Client: The target is the DUF4327 domain-containing protein from Halomicronema hongdechloris.

Target sequence: MQDTMTNQQVAHPMMKFQRQVQSLVNSKVVKSHDPLWKIALLFGNDWAYWRRELEEFDFTTQDPIEELLAVESWEE

Starting antibody Fv: VH: EVQLQQSGAELVKPGASVKLSCTASGFSISRSKLHWVKQRPEQGLEWIGRIHVITNIAKYDPKFQGKATITADTSSNAAYLQLSSLTSEDTAVYFCARERNGLAYWGQGTLVTVSS VL: DIVLTQSPASLAVSLGQRATISCRASESPYDGEDYYLHWYQQKPGQPPKLLIYRASNLASGIPTRFSGSGSRTDFTLTINPVEADDVATYYCQQQYNYPWAFGGGTKLEIK

Computed backbone of the complex, before any changes:
Amino acid sequence: MQDTMTNQQVAHPMMKFQRQVQSLVNSKVVKSHDPLWKIALLFGNDWAYWRRELEEFDFTTQDPIEELLAVESWEE
Amino acid sequence: EVQLQQSGAELVKPGASVKLSCTASGFSISRSKLHWVKQRPEQGLEWIGRIHVITNIAKYDPKFQGKATITADTSSNAAYLQLSSLTSEDTAVYFCARERNGLAYWGQGTLVTVSS
Amino acid sequence: DIVLTQSPASLAVSLGQRATISCRASESPYDGEDYYLHWYQQKPGQPPKLLIYRASNLASGIPTRFSGSGSRTDFTLTINPVEADDVATYYCQQQYNYPWAFGGGTKLEIK
């Protein structure tokens, strides 16, 4: 049995999304103060999935991107 | 059953501060957005601000910047509204509410009376 | 900031008739998919209660005689038929741009 570090290193799906959105901000495709809905076209067919995931954490599409990026832990 | 239980009425003097509480039961606030809404006697509703607990970020109406401070504590499953430098204009009922497709769940309100 | 203007400020409606309440937004609360405009009912001494979310969706436990409609900047809450239990003040709210805002309210009475 591998130790718990292996399981802890499995990223929550929202961490992957968060990193993708951080990359868009770093590349200046969007601004950190922009509302989340501005990234919808950039995710194309995947947006419906990520919007649903955002709603599970009480995000709305009007929330600024910087608030998504501020989450430090998704496991609660 | 989802409930928001607010702290009791406050009678305070001008210039003082007060901290109101809003304790959740039936759900964890850890992912939630919790809002505070002011209603002066015989008046409409004013949005004060909200905290998104997972981010620990509060946003405020500019009219309440410096007046109101919104915090949350996951260990007590509660959100708080602190009002500073109280004046007669702060006499109102203060509601907390949970956002879920609009403000779907409301506390019973807390009356704050500022009187000399 | 988005300003919400409700009309009328008050109305009196006979039991069994239709009540229509208007909310106009200074800027459309549309994100490309939904209108972030909500409706609440408040009776004296009580907190507000959510009736309609995102312009036209009926909130859980709300009777179907309540409905919401509208587009762009003009939104309507309809109560049909009006019942005695509907005596209250009704507020619209925008959840599109910070700061969020409520309309001034519309007081419904039975005549």

Consultant: All structures and binding outcomes here are computational predictions, not measurements.

Client: Numbering each chain sequentially, what does heavy I54->Q do?

Consultant: Predicted binding is stronger, and this variant becomes the reference. In CDR-H2, isoleucine lies against target F57, F59, V71 and W74, whereas glutamine keeps only V71. Heavy R31 and H52 pick up contacts with target D58 and E67, respectively, but lose hydrogen bonds to the target backbone. The contacts do not clearly explain the gain.

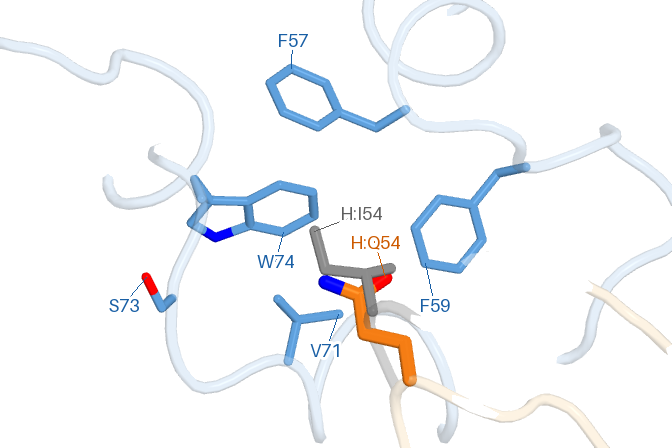
Heavy I54->Q near target F57, F59, V71 and W74, with the old side chain gray, the new one orange and target residues blue. These views use one predicted model apiece and draw its polar contacts as dashes; the text follows the consensus of the predictions, so the two can differ.

Client: What about heavy K33->G + E99->R?

Consultant: Computed binding goes down sharply. In CDR-H3, arginine removes a negative charge near target D63 and pairs with target E55 and D58. However, glycine in CDR-H1 gives up the lysine's salt bridge to target D63, and the binder shifts position. That loss may outweigh the new pairs.

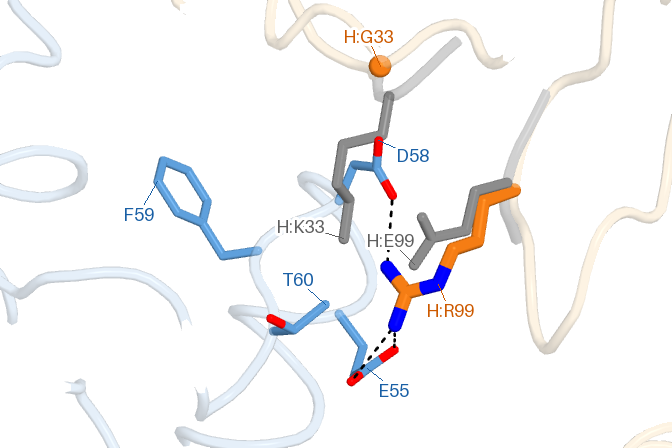
Heavy K33->G + E99->R near target E55, D58 and T60, with the old binder overlaid on the new pose.

Client: And light D31->N + Y98->M?

Consultant: The pair is expected to enhance affinity, and both join the reference. In CDR-L1, asparagine keeps the contacts with target W37 and T61 and adds a hydrogen bond to target Q62, plausibly because its amide can donate as well as accept. In CDR-L3, tyrosine only grazes the target, and methionine makes no lasting contact here. The light Q95 backbone also bonds to target Q62. Neither replacement can be credited alone.

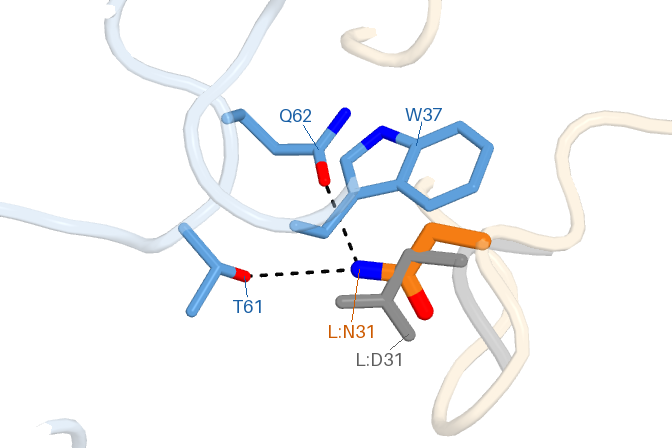
Light D31->N beside target W37, T61 and Q62.

Client: How does heavy R31->K + I57->H fare?

Consultant: It ranks far lower than the reference. In CDR-H1, lysine trades arginine's salt bridge with target D58 for a hydrogen bond to the target E75 backbone. In CDR-H2, histidine retains the packing against target E66 and E67 and adds a hydrogen bond to the latter. Arginine's shape may matter beyond its charge.

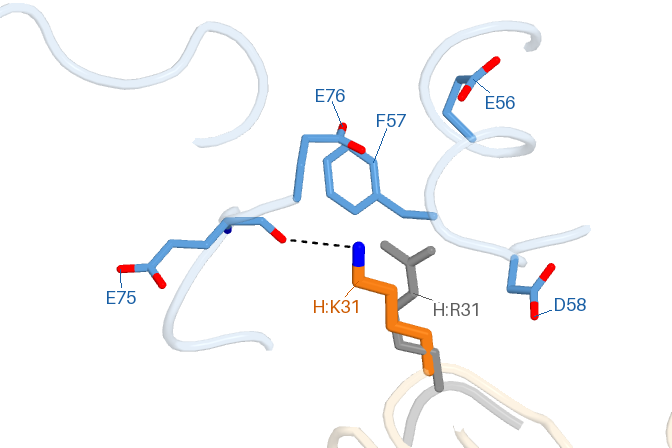
Heavy R31->K near target F57, D58 and E75.

Client: What happens with heavy R100->K?

Consultant: Predicted binding is essentially unchanged, so the reference keeps arginine. This CDR-H3 residue has no persistent partner in the reference, and lysine merely brushes target D58, so little seems to be at stake.

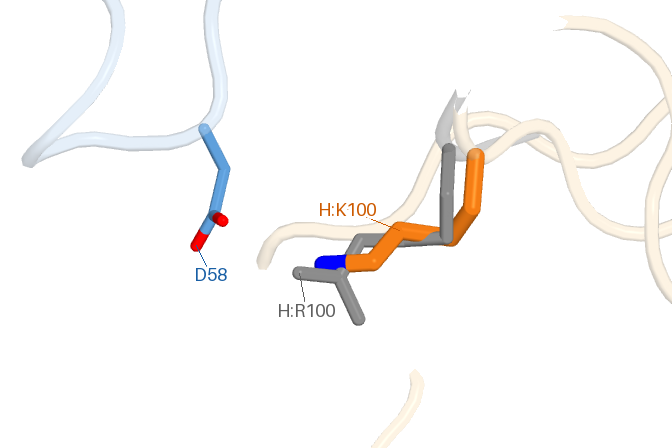
Heavy R100->K near target D58.

Client: And heavy H52->F + light N31->D?

Consultant: Predicted binding is weaker. Phenylalanine keeps histidine's contacts with target F59 and E67 and adds target D58, placing a nonpolar ring against acidic residues, which may be unfavorable. Aspartate exchanges the hydrogen bond to target Q62 for a salt bridge with target R51.

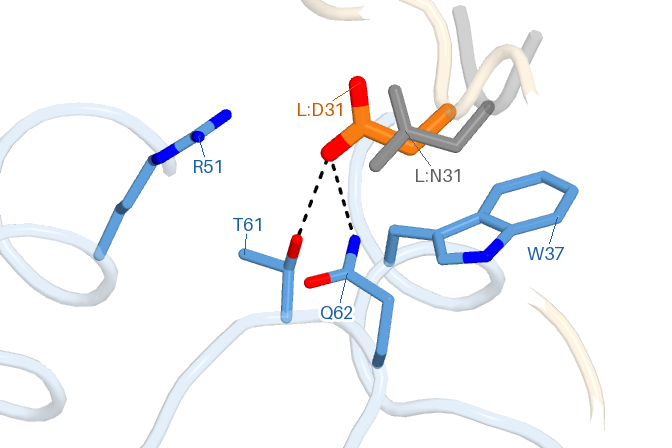
Light N31->D among target W37, R51, T61 and Q62.

Client: What of heavy R31->H + K33->G?

Consultant: This is expected to reduce affinity greatly. The salt bridges to target D58 and D63 both vanish, leaving histidine against target F57 and glycine hardly in contact. Heavy R98 pairs with target D58 instead, apparently without making up the loss.

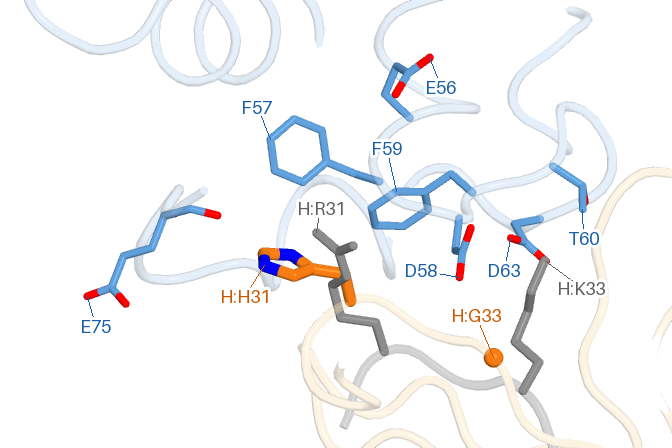
Heavy R31->H + K33->G near target F57, D58 and D63.

Client: How about light N31->D + Y36->F?

Consultant: Computed binding stays about level, and neither is kept. Aspartate again swaps target Q62 for R51, while phenylalanine rests against target Q62 as tyrosine does. Two light-chain backbone hydrogen bonds to that glutamine disappear, perhaps offset by the new salt bridge. This hints that heavy H52->F is the costlier replacement in the earlier pair containing this aspartate.

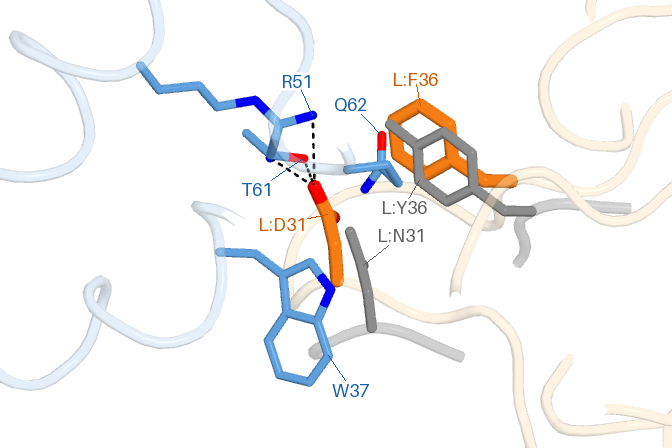
Light N31->D + Y36->F beside target W37, R51, T61 and Q62.

Client: What does heavy R31->M + K33->H give?

Consultant: Predicted binding is much weaker. Methionine settles against target F57, V71 and W74, and histidine hydrogen-bonds to target E67 and the D58 backbone. Both CDR-H1 salt bridges are again gone, suggesting that packing and neutral hydrogen bonds substitute poorly for positive charge here.

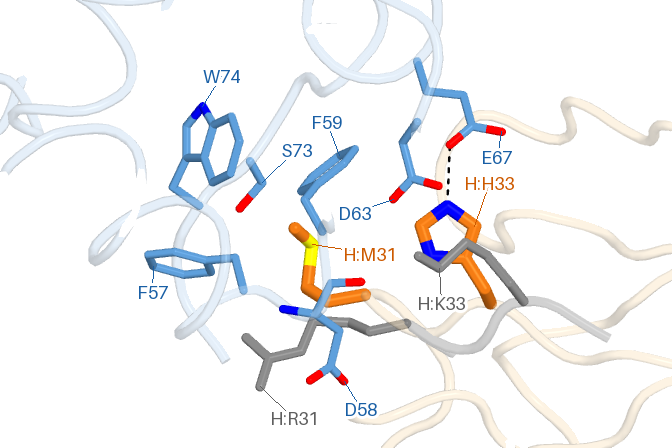
Heavy R31->M + K33->H near target F57, D58, D63, E67 and W74.

Client: And heavy T55->F?

Consultant: That variant ranks far lower. The small CDR-H2 threonine fits against target E67, A70 and V71, while phenylalanine reaches target F57, F59, V71 and W74. Neighboring heavy Q54 and I57 lose their contacts with target V71 and E66, respectively, so the ring probably disturbs how the loop sits.

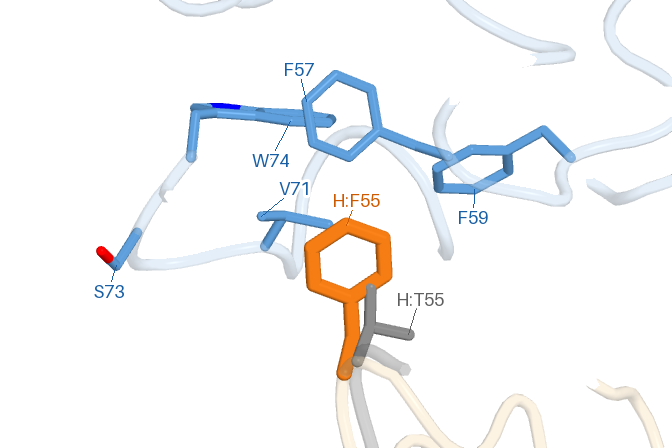
Heavy T55->F near target F57, F59, V71 and W74, with the old binder overlaid on the new pose.

Client: What comes of heavy Q54->H + light Y96->I?

Consultant: Computed binding drops steeply. Histidine still touches target V71. Isoleucine stays against target W37, though its backbone hydrogen bond moves there from target Q62. Elsewhere, heavy R31 loses its salt bridge and heavy T55 loses packing. These indirect losses may matter, but cannot be assigned to either replacement.

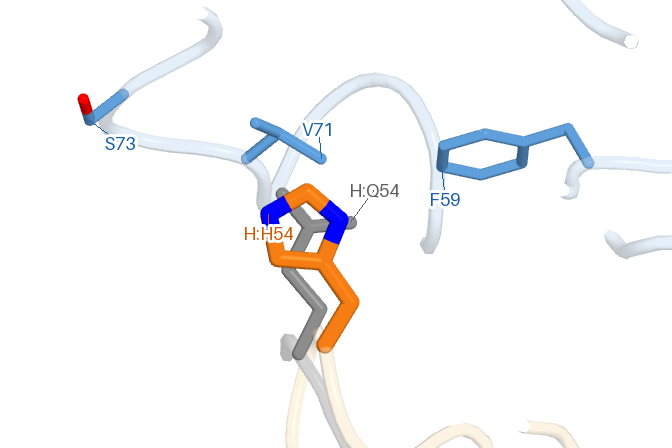
Heavy Q54->H beside target F59, V71 and S73.

Client: How does heavy K59->Y + E99->Q compare?

Consultant: Predicted binding is greatly reduced. Tyrosine turns lysine's salt bridge with target E66 into a hydrogen bond and lies against target P64 and E67. Glutamine replaces a repulsion from target D63 with a hydrogen bond. Both look reasonable locally, so the cost may lie elsewhere, as heavy R31 loses its salt bridge and heavy T55 and I57 lose contacts.

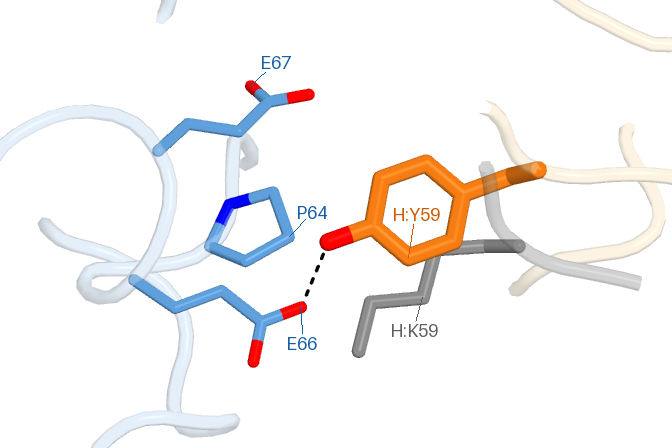
Heavy K59->Y beside target P64, E66 and E67.

Client: And heavy R50->N + Q54->W?

Consultant: A large fall in affinity is expected. Arginine in CDR-H2 bridges both target D63 and E67, and the shorter, neutral asparagine holds neither. Tryptophan spreads from target V71 onto F57, F59 and W74, which apparently cannot compensate and may itself be harmful.

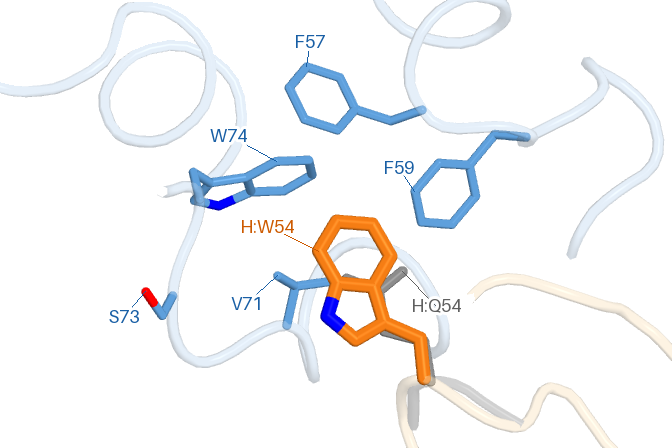
Heavy Q54->W near target F57, F59, V71 and W74.

Client: What about heavy K59->R + light N31->G?

Consultant: It ranks lower. Arginine keeps the salt bridge to target E66 and adds one to E67. Glycine, lacking a side chain, forfeits the hydrogen bonds to target T61 and Q62 and most contact with target W37. Those losses, along with the heavy R31 salt bridge, probably outweigh the gain.

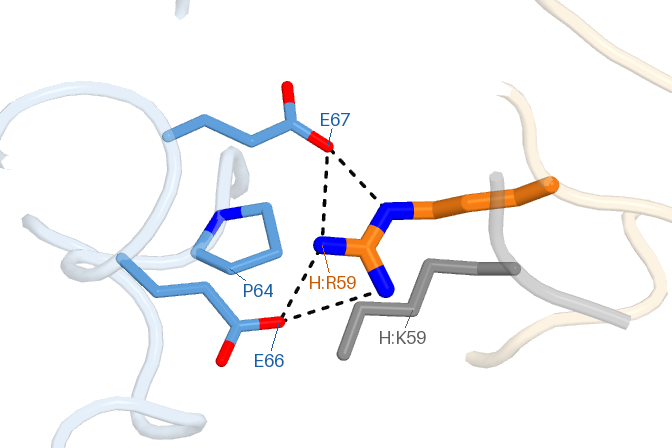
Heavy K59->R beside target P64, E66 and E67.

Client: And heavy K59->Y + light Y36->W?

Consultant: Predicted binding is improved, and both enter the reference. Heavy Y59 gives up the salt bridge but hydrogen-bonds to target H33 and E66 and leans on target P64. In CDR-L1, tryptophan keeps the packing against target Q62, adds a hydrogen bond to it and reaches target T60. Unlike in the earlier heavy Y59 variant, the heavy R31 salt bridge survives, which may help explain the difference. Neither replacement's share is isolated.

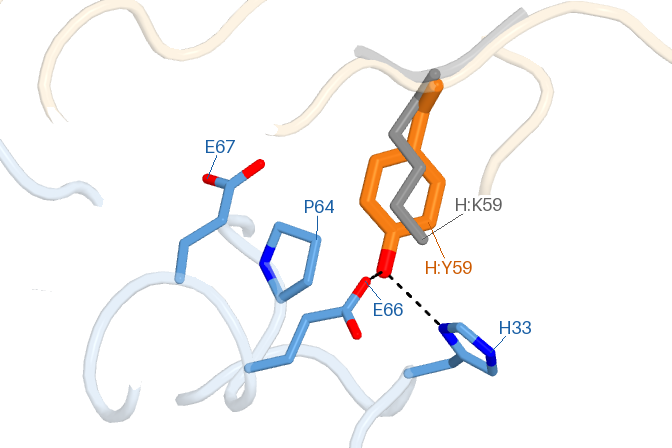
Heavy K59->Y among target H33, P64, E66 and E67.

Client: Which design is best overall?

Consultant: This last one, which ranks far higher than the start. It carries heavy I54->Q + K59->Y and light D31->N + Y36->W + Y98->M.

Final sequence: VH: EVQLQQSGAELVKPGASVKLSCTASGFSISRSKLHWVKQRPEQGLEWIGRIHVQTNIAYYDPKFQGKATITADTSSNAAYLQLSSLTSEDTAVYFCARERNGLAYWGQGTLVTVSS VL: DIVLTQSPASLAVSLGQRATISCRASESPYNGEDYWLHWYQQKPGQPPKLLIYRASNLASGIPTRFSGSGSRTDFTLTINPVEADDVATYYCQQQYNMPWAFGGGTKLEIK

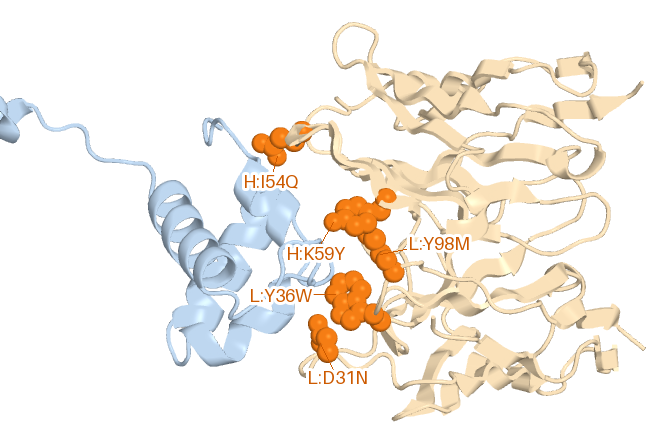
The final complex, with the target pale blue, the binder pale orange and side chains that differ from the start as orange spheres.

Client: So what does this target want from a binder?

Consultant: The predictions favor positive side chains facing target D58, D63 and E67, supplied by heavy R31, K33 and R50. Around target W37 and T60 to Q62, they favor hydrogen bonding combined with aromatic packing, from light N31, W36 and Y96. In CDR-H2, they favor polar heavy Q54 and small T55, with H52 and I57 retained, and heavy Y59 when accompanied by light W36.

They disfavor variants that remove those central salt bridges or strip light position 31 to glycine, though that evidence comes from paired replacements. They also argue against putting bulky hydrophobic residues at heavy 54 or 55 to cover target F57, F59 and W74.